# Design review: a minibinder for a polysaccharide deetylase family protein

The starting design is a 64-residue minibinder modelled against a polysaccharide deacetylase family protein from Enterobacterales, possibly a single domain of it.

Target sequence: MKRIHLSFDDGPHPVNTLQILETLKEYNIKATFFVLGERVKNYGSIVEEIIAEGHRVGNHTYDHKDLTTLSEQEITDEIRTTEKLIAQHAPVDHIIRPPYGSRNTKVNNGACNLNCVSACF

Starting binder: RSAASRRILRVELAFIRRALRKGSAPTASVEFDDGRVIVIDPAMSRAEKRRSLDLIQAEADAPQ

Structure prediction before any mutation:
């Protein structure tokens, strides 16, 4: 039987993320938080708390668009902008979860070309 | 050591049932080592969330 990995999308949220962090601490469980760039702009201190409590932060794009509907450049911009916002508060882990789970070659190229390092899991 | 790490701990399941049942909880993903993912979404009904939690429990209990 396999272990699980817990992750949460669409944060940080000023109430819900803090409640989840408190419960994770109570249970001594670590998780990954895939955050939106537009929310990081407003709640960077919560990103800092996520890292301080031993969790990981991943990239969920800037504003939750379906990346398969965008050009490769628009995909790069969604991811790059969010990465820069995350970097103000946390180490960049280069993990990305596309909204809706939508992937294709264009999305993979946009994600992987940004950093000369692996940005895909 | 590696076989033991393949089981869901009872603590993790207790957390999932407590934390992910609420209607305001963020979208959560439970990813198993084989890459399967069970998603719990705030838009799901209470019954839908319970079914997803029961699926996670069943995966945790399945023999290897």
């Amino acid at each position: 039987m396999k272990r699980i990995h817990l992750s949460f999308d669409d944060g940080p949220h000023p109430v819900n993320t803090l409640q989840i962090l408190e419960t994770l601490k109570e249970y001594n469980i670590k998780a990954t938080f895939f955050v939106l760039g537009e929310r990081v702009k407003n709640y960077g201190s919560i990103v800092e708390e996520i890292i301080a409590e031993g969790h990981r932060v991943g990239n969920h794009t800037y504003d939750h668009k379906d990346l398969t509907t965008l050009s490769e450049q628009e995909i790069t911009d969604e991811i790059r902008t969010t990465e820069k916002l995350i970097a103000q508060h946390a180490p960049v882990d280069h993990i990305i979860r596309p909204p809706y789970g939508s992937r294709n070659t264009k999305v993979n190229n946009g994600a992987c070309n940004l950093n000369c390092v692996s940005a895909c899991f | 050591r590696s076989a033991a790490s393949r089981r869901i701990l009872r603590v993790e399941l207790a957390f999932i049932r407590r934390a992910l049942r609420k209607g305001s909880a963020p979208t959560a993903s439970v990813e198993f080592d084989d890459g399967r993912v069970i998603v719990i979404d705030p838009a799901m009904s209470r019954a839908e969330k319970r079914r997803s939690l029961d699926l996670i429990q069943a995966e945790a209990d399945a023999p290897q």

The binder's first strand pairs with the target's, with binder T27, S29, E31 and D33 making backbone hydrogen bonds to target D9, S7, H5 and R3. Alongside, the binder's first helix sets F15 among target L6, F8, T23, L24, Y27 and I29.

All structures and binding outcomes here are predictions, with no experimental measurements behind them. Each candidate mutates the incumbent, the best binder so far.

## The paired strand and the neighbouring helix

The first candidate combines K22Q and A28I. Binder K22 has no steady contact, while A28 touches target F8. The prediction flags this pair as probably tighter than the starting design. Q22 meets target Q19 and hydrogen-bonds to target T23, and I28 offers more nonpolar surface to target F8. Either could explain the gain, and both carry forward.

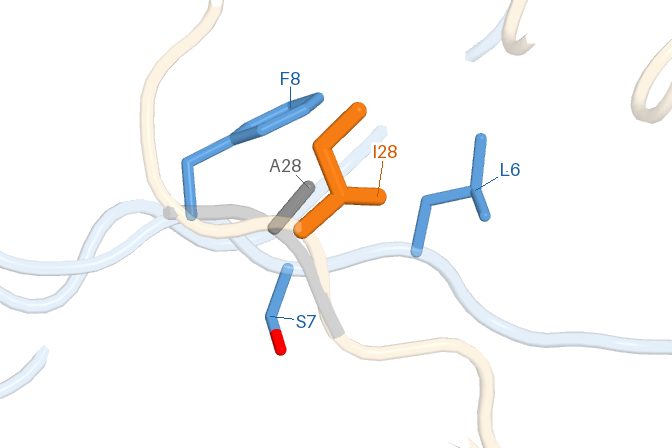
A28I beside target L6, S7 and F8, with the old side chain gray, the new one orange and target residues blue. Here and below, any dashes link polar atoms that lie close in one sampled model; the text counts only contacts that most of the models share.

I28E and V30F change strand residues that rest against target F8 and target I4 and L6, respectively. Against the target, this variant is predicted to perform far worse than the incumbent. No reliable bound arrangement emerges. Burying a carboxylate beside an aromatic ring is probably costly, and the phenylalanine may add crowding.

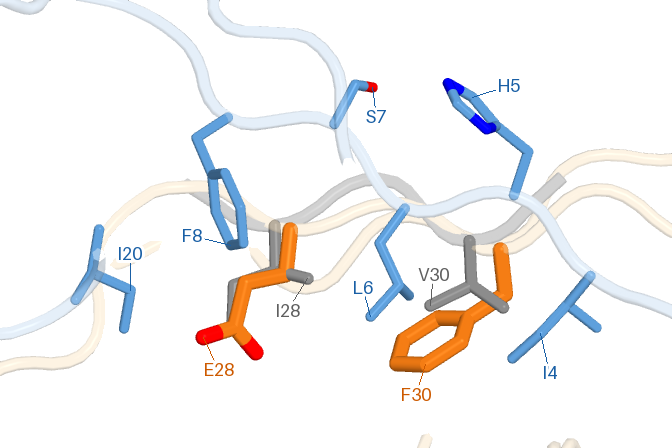
V30F and I28E laid onto the incumbent's pose, near target I4, L6, F8 and I20.

Next come R18L and E31D. Binder R18 lies along target T23 and Y27 and forms a salt bridge with target E26; binder E31 pairs with target H5 and touches target F121. With these mutations, the modelled complex seems more loosely bound. L18 keeps only target Y27, while D31 retains its backbone bond and trades target F121 for a salt bridge with target R97. The new charge pair apparently does not repay the losses.

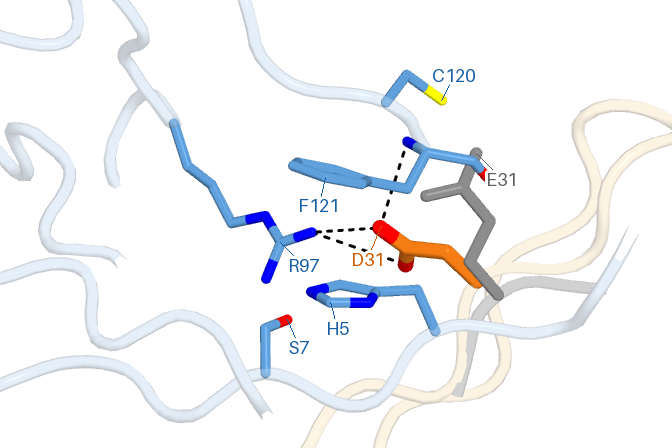
E31D with target H5, S7, R97, C120 and F121.

R18M with E31D replaces the same two residues. In this variant, the predicted bond with the target is much weaker than in the incumbent. D31 again reaches target R97, and M18 touches only target T23. Since E31D is shared, methionine appears a poorer substitute than leucine, though neither can pair with target E26.

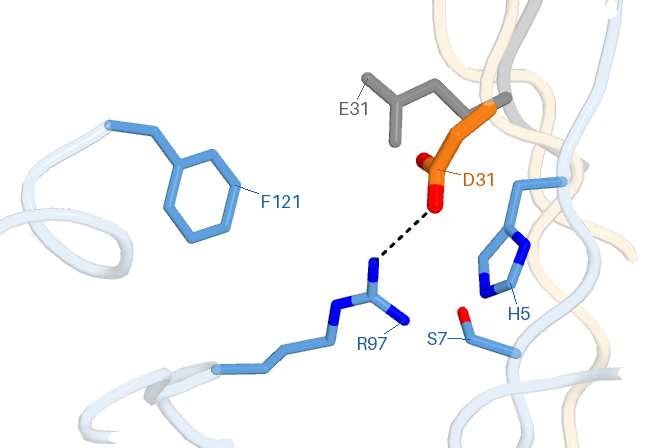
E31D, in the R18M candidate, with target H5, S7, R97 and F121.

R18Y and P26W alter that arginine and the binder loop proline that sits against target F8 and I20. The likely effect is that binding gets much weaker. Y18 touches only target T23, and W26 meets target N16 and I20 but leaves F8. The missing salt bridge and an oversized loop residue are both plausible causes.

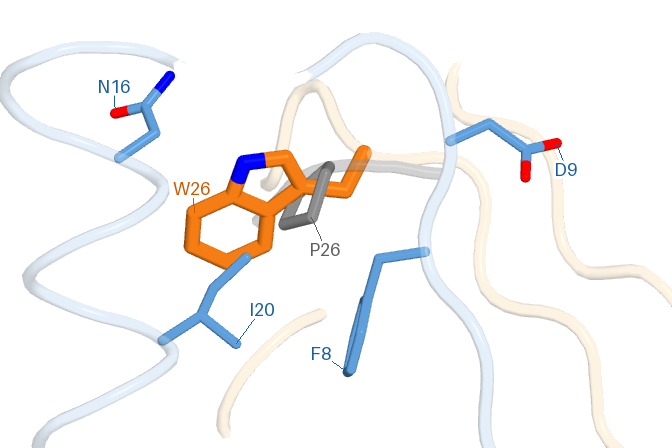
P26W among target F8, D9, N16 and I20.

A19L enlarges a binder residue that grazes target I20, while E59G removes a second-helix side chain that forms a salt bridge with target K2. Relative to the incumbent, the pair is predicted to leave the association about unchanged, and it is not kept. L19 reaches target F8, I20 and T23, but G59 only brushes target K2, and binder F15, R18 and S24 lose contacts. Gains and losses may cancel, or both positions may be tolerant.

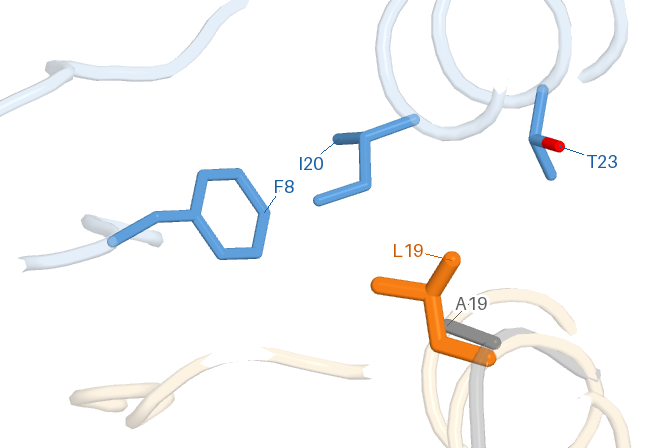
A19L beside target F8, I20 and T23.

## The helix face and the strand backbone

E12R and F15E change the first helix, where binder E12 touches target I4 and I29 and binder F15 fills the nonpolar patch around target L6, F8 and L24. The calculation flags them as probably far looser than the incumbent. It finds no dependable placement. Exchanging a central aromatic ring for a charge is the likelier cause, though E12R is not tested alone.

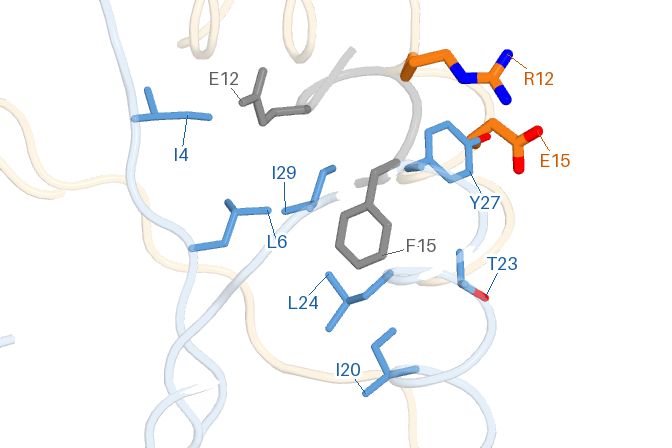
F15E and E12R laid onto the incumbent's pose, near target I4, L6, T23, L24, Y27 and I29.

S29D and E59Q replace the backbone partner of target S7 and the salt-bridge partner of target K2. This variant is expected to perform worse against the target than the incumbent. D29 keeps the strand pairing and gains a salt bridge with target R97, but sits close to target D9, where like charges may repel. Q59 loses target K2 and merely skims target M1.

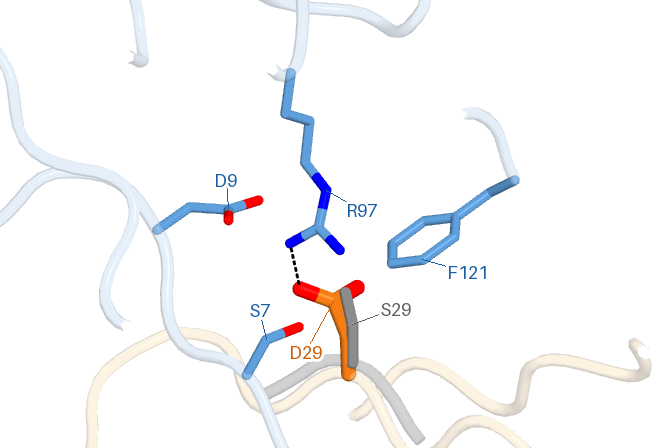
S29D with target S7, D9, R97 and F121.

A19G and S29P alter the light contact with target I20 and, again, the residue paired with target S7. With this combination, the complex seems far more loosely bound in the prediction. The binder has no convincing docked position. Proline lacks the amide hydrogen that strand pairing may need here, and glycine could destabilize the helix.

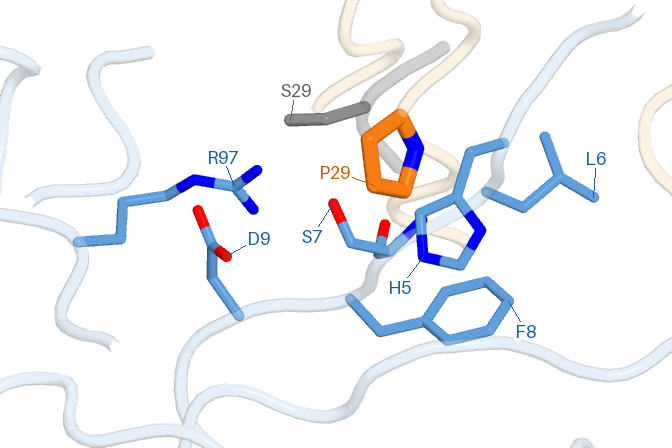
S29P laid onto the incumbent's pose, near target L6, S7, F8, D9 and R97.

R18F and E31Y put aromatic rings in place of the residues contacting target E26 and target H5 and F121. In this variant, the computed bond with the target is weaker than in the incumbent. Y31 adds side-chain contact with target H5 and a hydrogen bond to target S7, but F18 keeps only target T23, and binder V37 leaves target F121. Every candidate replacing R18 loses its salt bridge and fares worse, which suggests the charge matters, although each carries a second mutation.

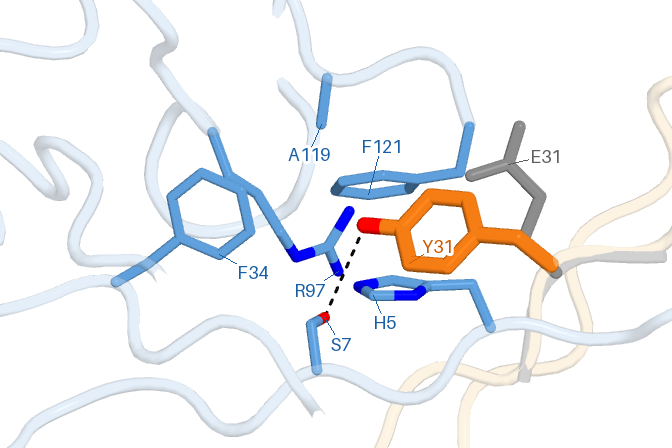
E31Y among target H5, S7, R97 and F121.

## The connecting loop and the nonpolar patch

S24L and P26H lie in the loop between the binder's helix and strand. Binder S24 hydrogen-bonds to target N16 and Q19, and binder P26 contacts target F8 and I20. The likely effect of the pair is that binding gets stronger. H26 preserves both contacts and adds hydrogen bonds to target T17 and the backbone of target D9. L24 makes little contact, but binder G23 and A25 now form backbone hydrogen bonds with target N16. Histidine plausibly suits this boundary between nonpolar and polar surface, though leucine may help shape the loop. Both join the incumbent.

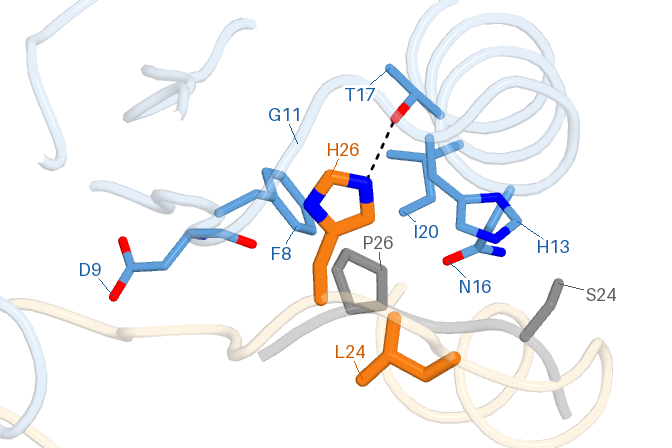
P26H and S24L with target F8, D9, H13, N16, T17 and I20.

I16W and E59F enlarge binder residues that contact target L6 and K2, respectively. Relative to the incumbent, they are predicted to weaken the association greatly. W16 still touches target L6, and F59 lies against target K2 without a salt bridge, while binder E12 loses target I4 and I29. Since the E59G candidate tolerates losing that bridge, added bulk is the more plausible problem.

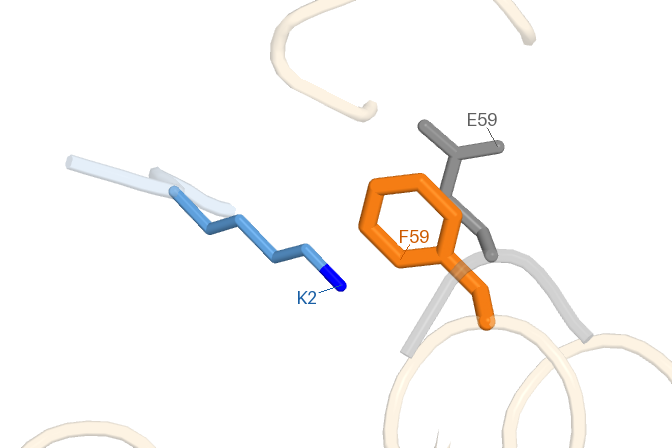
E59F beside target K2.

I28K and E59A replace the isoleucine against target F8 and the glutamate paired with target K2. The prediction flags this candidate as probably much looser than the incumbent. No trustworthy complex results. Together with the I28E candidate, this suggests that a charge of either sign is unwelcome beside target F8.

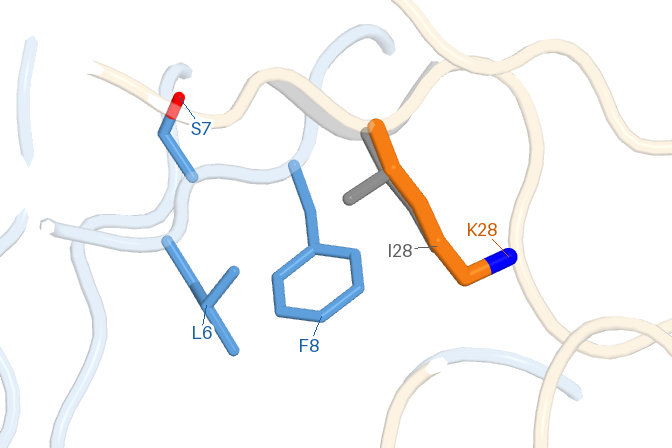
I28K laid onto the incumbent's pose, near target L6, S7 and F8.

F15Q and V37L change the ring in the nonpolar patch and a second-strand residue touching target F121. Against the target, the variant is computed to perform far worse than the incumbent. The binder shifts, and Q15 retains only target Y27, while L37 still meets target F121. A flexible polar side chain probably cannot hold the helix in this patch.

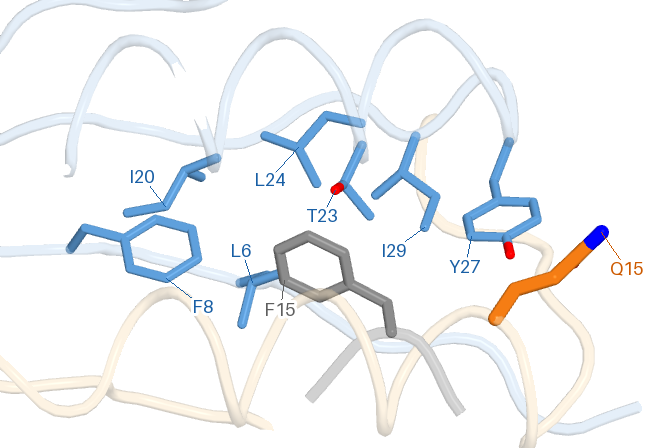
F15Q with target L6, F8, I20, T23, L24, Y27 and I29.

F15W and H26V alter the same ring and the histidine bonded to target D9 and T17. With these changes, the predicted complex seems more loosely bound. W15 covers the whole patch and hydrogen-bonds to target T23, but binder R18 and Q22 lose their contacts with that threonine. V26 keeps target F8 and I20 and forfeits both hydrogen bonds. Crowding by tryptophan or the loss of loop bonding could be responsible.

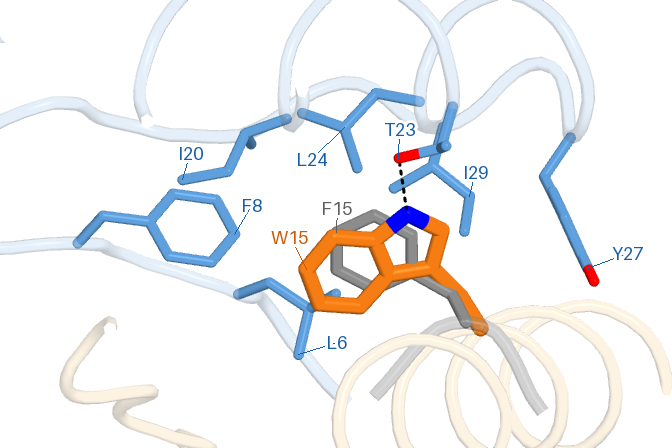
F15W among target L6, F8, I20, T23, L24, Y27 and I29.

## The strand ends and the target's N-terminus

In D33S with D61E, binder D33 pairs with target R3, while binder D61 has no steady partner. In this variant, the bond with the target is expected to be stronger than in the incumbent. S33 keeps the same contacts, and E61 gains none. Elsewhere, binder R10 reaches target K2 and I4 as other helix contacts come and go. The contacts do not clearly explain the gain. Both mutations carry forward.

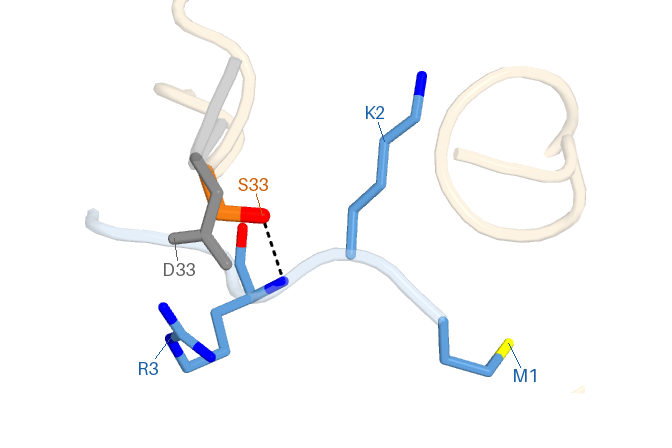
D33S beside target M1, K2 and R3.

S5D and T27P change a binder residue with no steady contact in the incumbent and the backbone partner of target D9. The likely effect is that binding gets neither stronger nor weaker, so the incumbent stays. D5 remains unengaged, while P27 keeps the backbone bond and rests against target D9. That bond presumably uses the binder's carbonyl, which proline still provides.

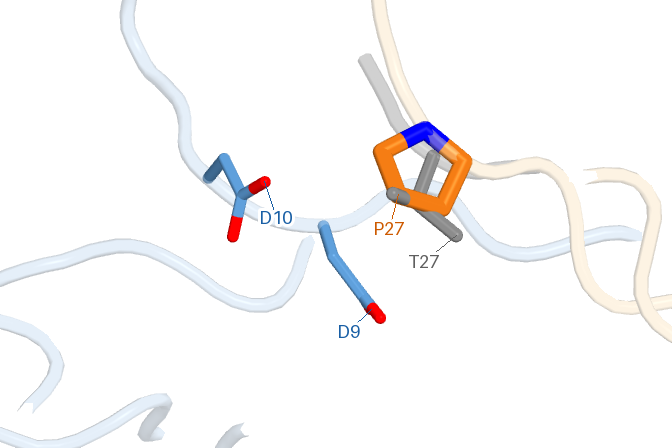
T27P with target D9 and D10.

F32N and A60F concern the binder ring lying against target K2 and I4 and an alanine that skims target M1, K2 and I4. Relative to the incumbent, the pair is predicted to weaken the association sharply. N32 makes only glancing contact, F60 meets target I4, and binder R10 loses target K2 and I4. The relocated ring apparently cannot replace F32, and may itself crowd this end.

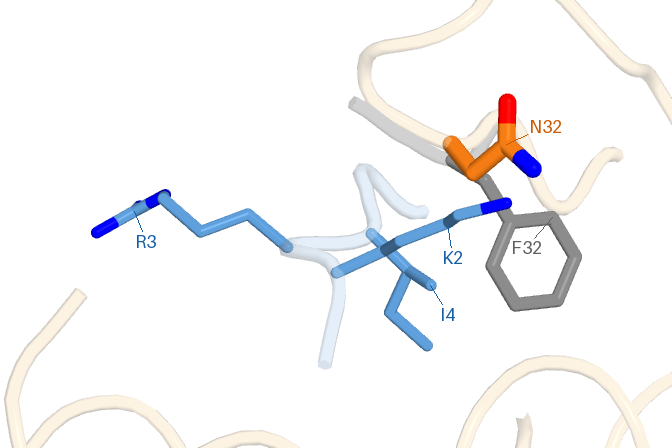
F32N beside target K2, R3 and I4.

## What the target wants

The best design carries K22Q, S24L, P26H, A28I, D33S and D61E. It is predicted to bind far better than the starting design, with a confidently modelled interface.

Final binder: RSAASRRILRVELAFIRRALRQGLAHTISVEFSDGRVIVIDPAMSRAEKRRSLDLIQAEAEAPQ

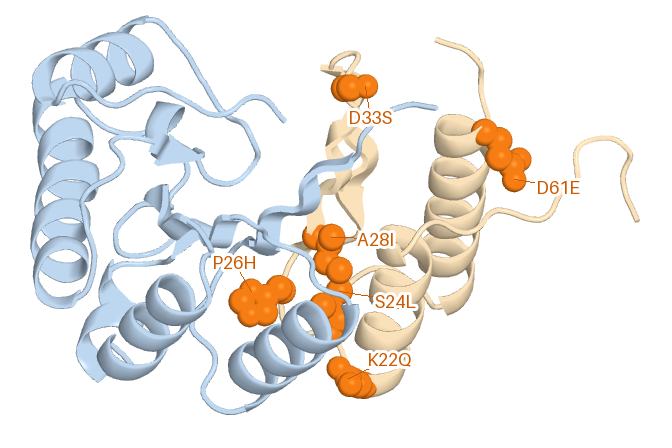
The final complex, with the target pale blue, the binder pale orange and side chains that differ from the start as orange spheres.

Because mutations come in pairs, individual preferences remain inferences. The predictions favor an unbroken strand pairing through binder positions 27, 29, 31 and 33, with nonpolar I28, V30 and F32 covering target F8, L6 and I4. On the helix, they favor phenylalanine at 15 in the nonpolar patch, arginine at 18 facing target E26, and glutamine at 22 bonding to target T23. In the loop, histidine at 26 supplies both nonpolar contact and hydrogen bonds.

They disfavor charges at binder positions 15 and 28, polar replacements for F15 or F32, proline at 29, and large aromatics at 16, 26 or 30. Aspartates at 29 or 31 reach target R97, but no candidate containing one improves predicted binding.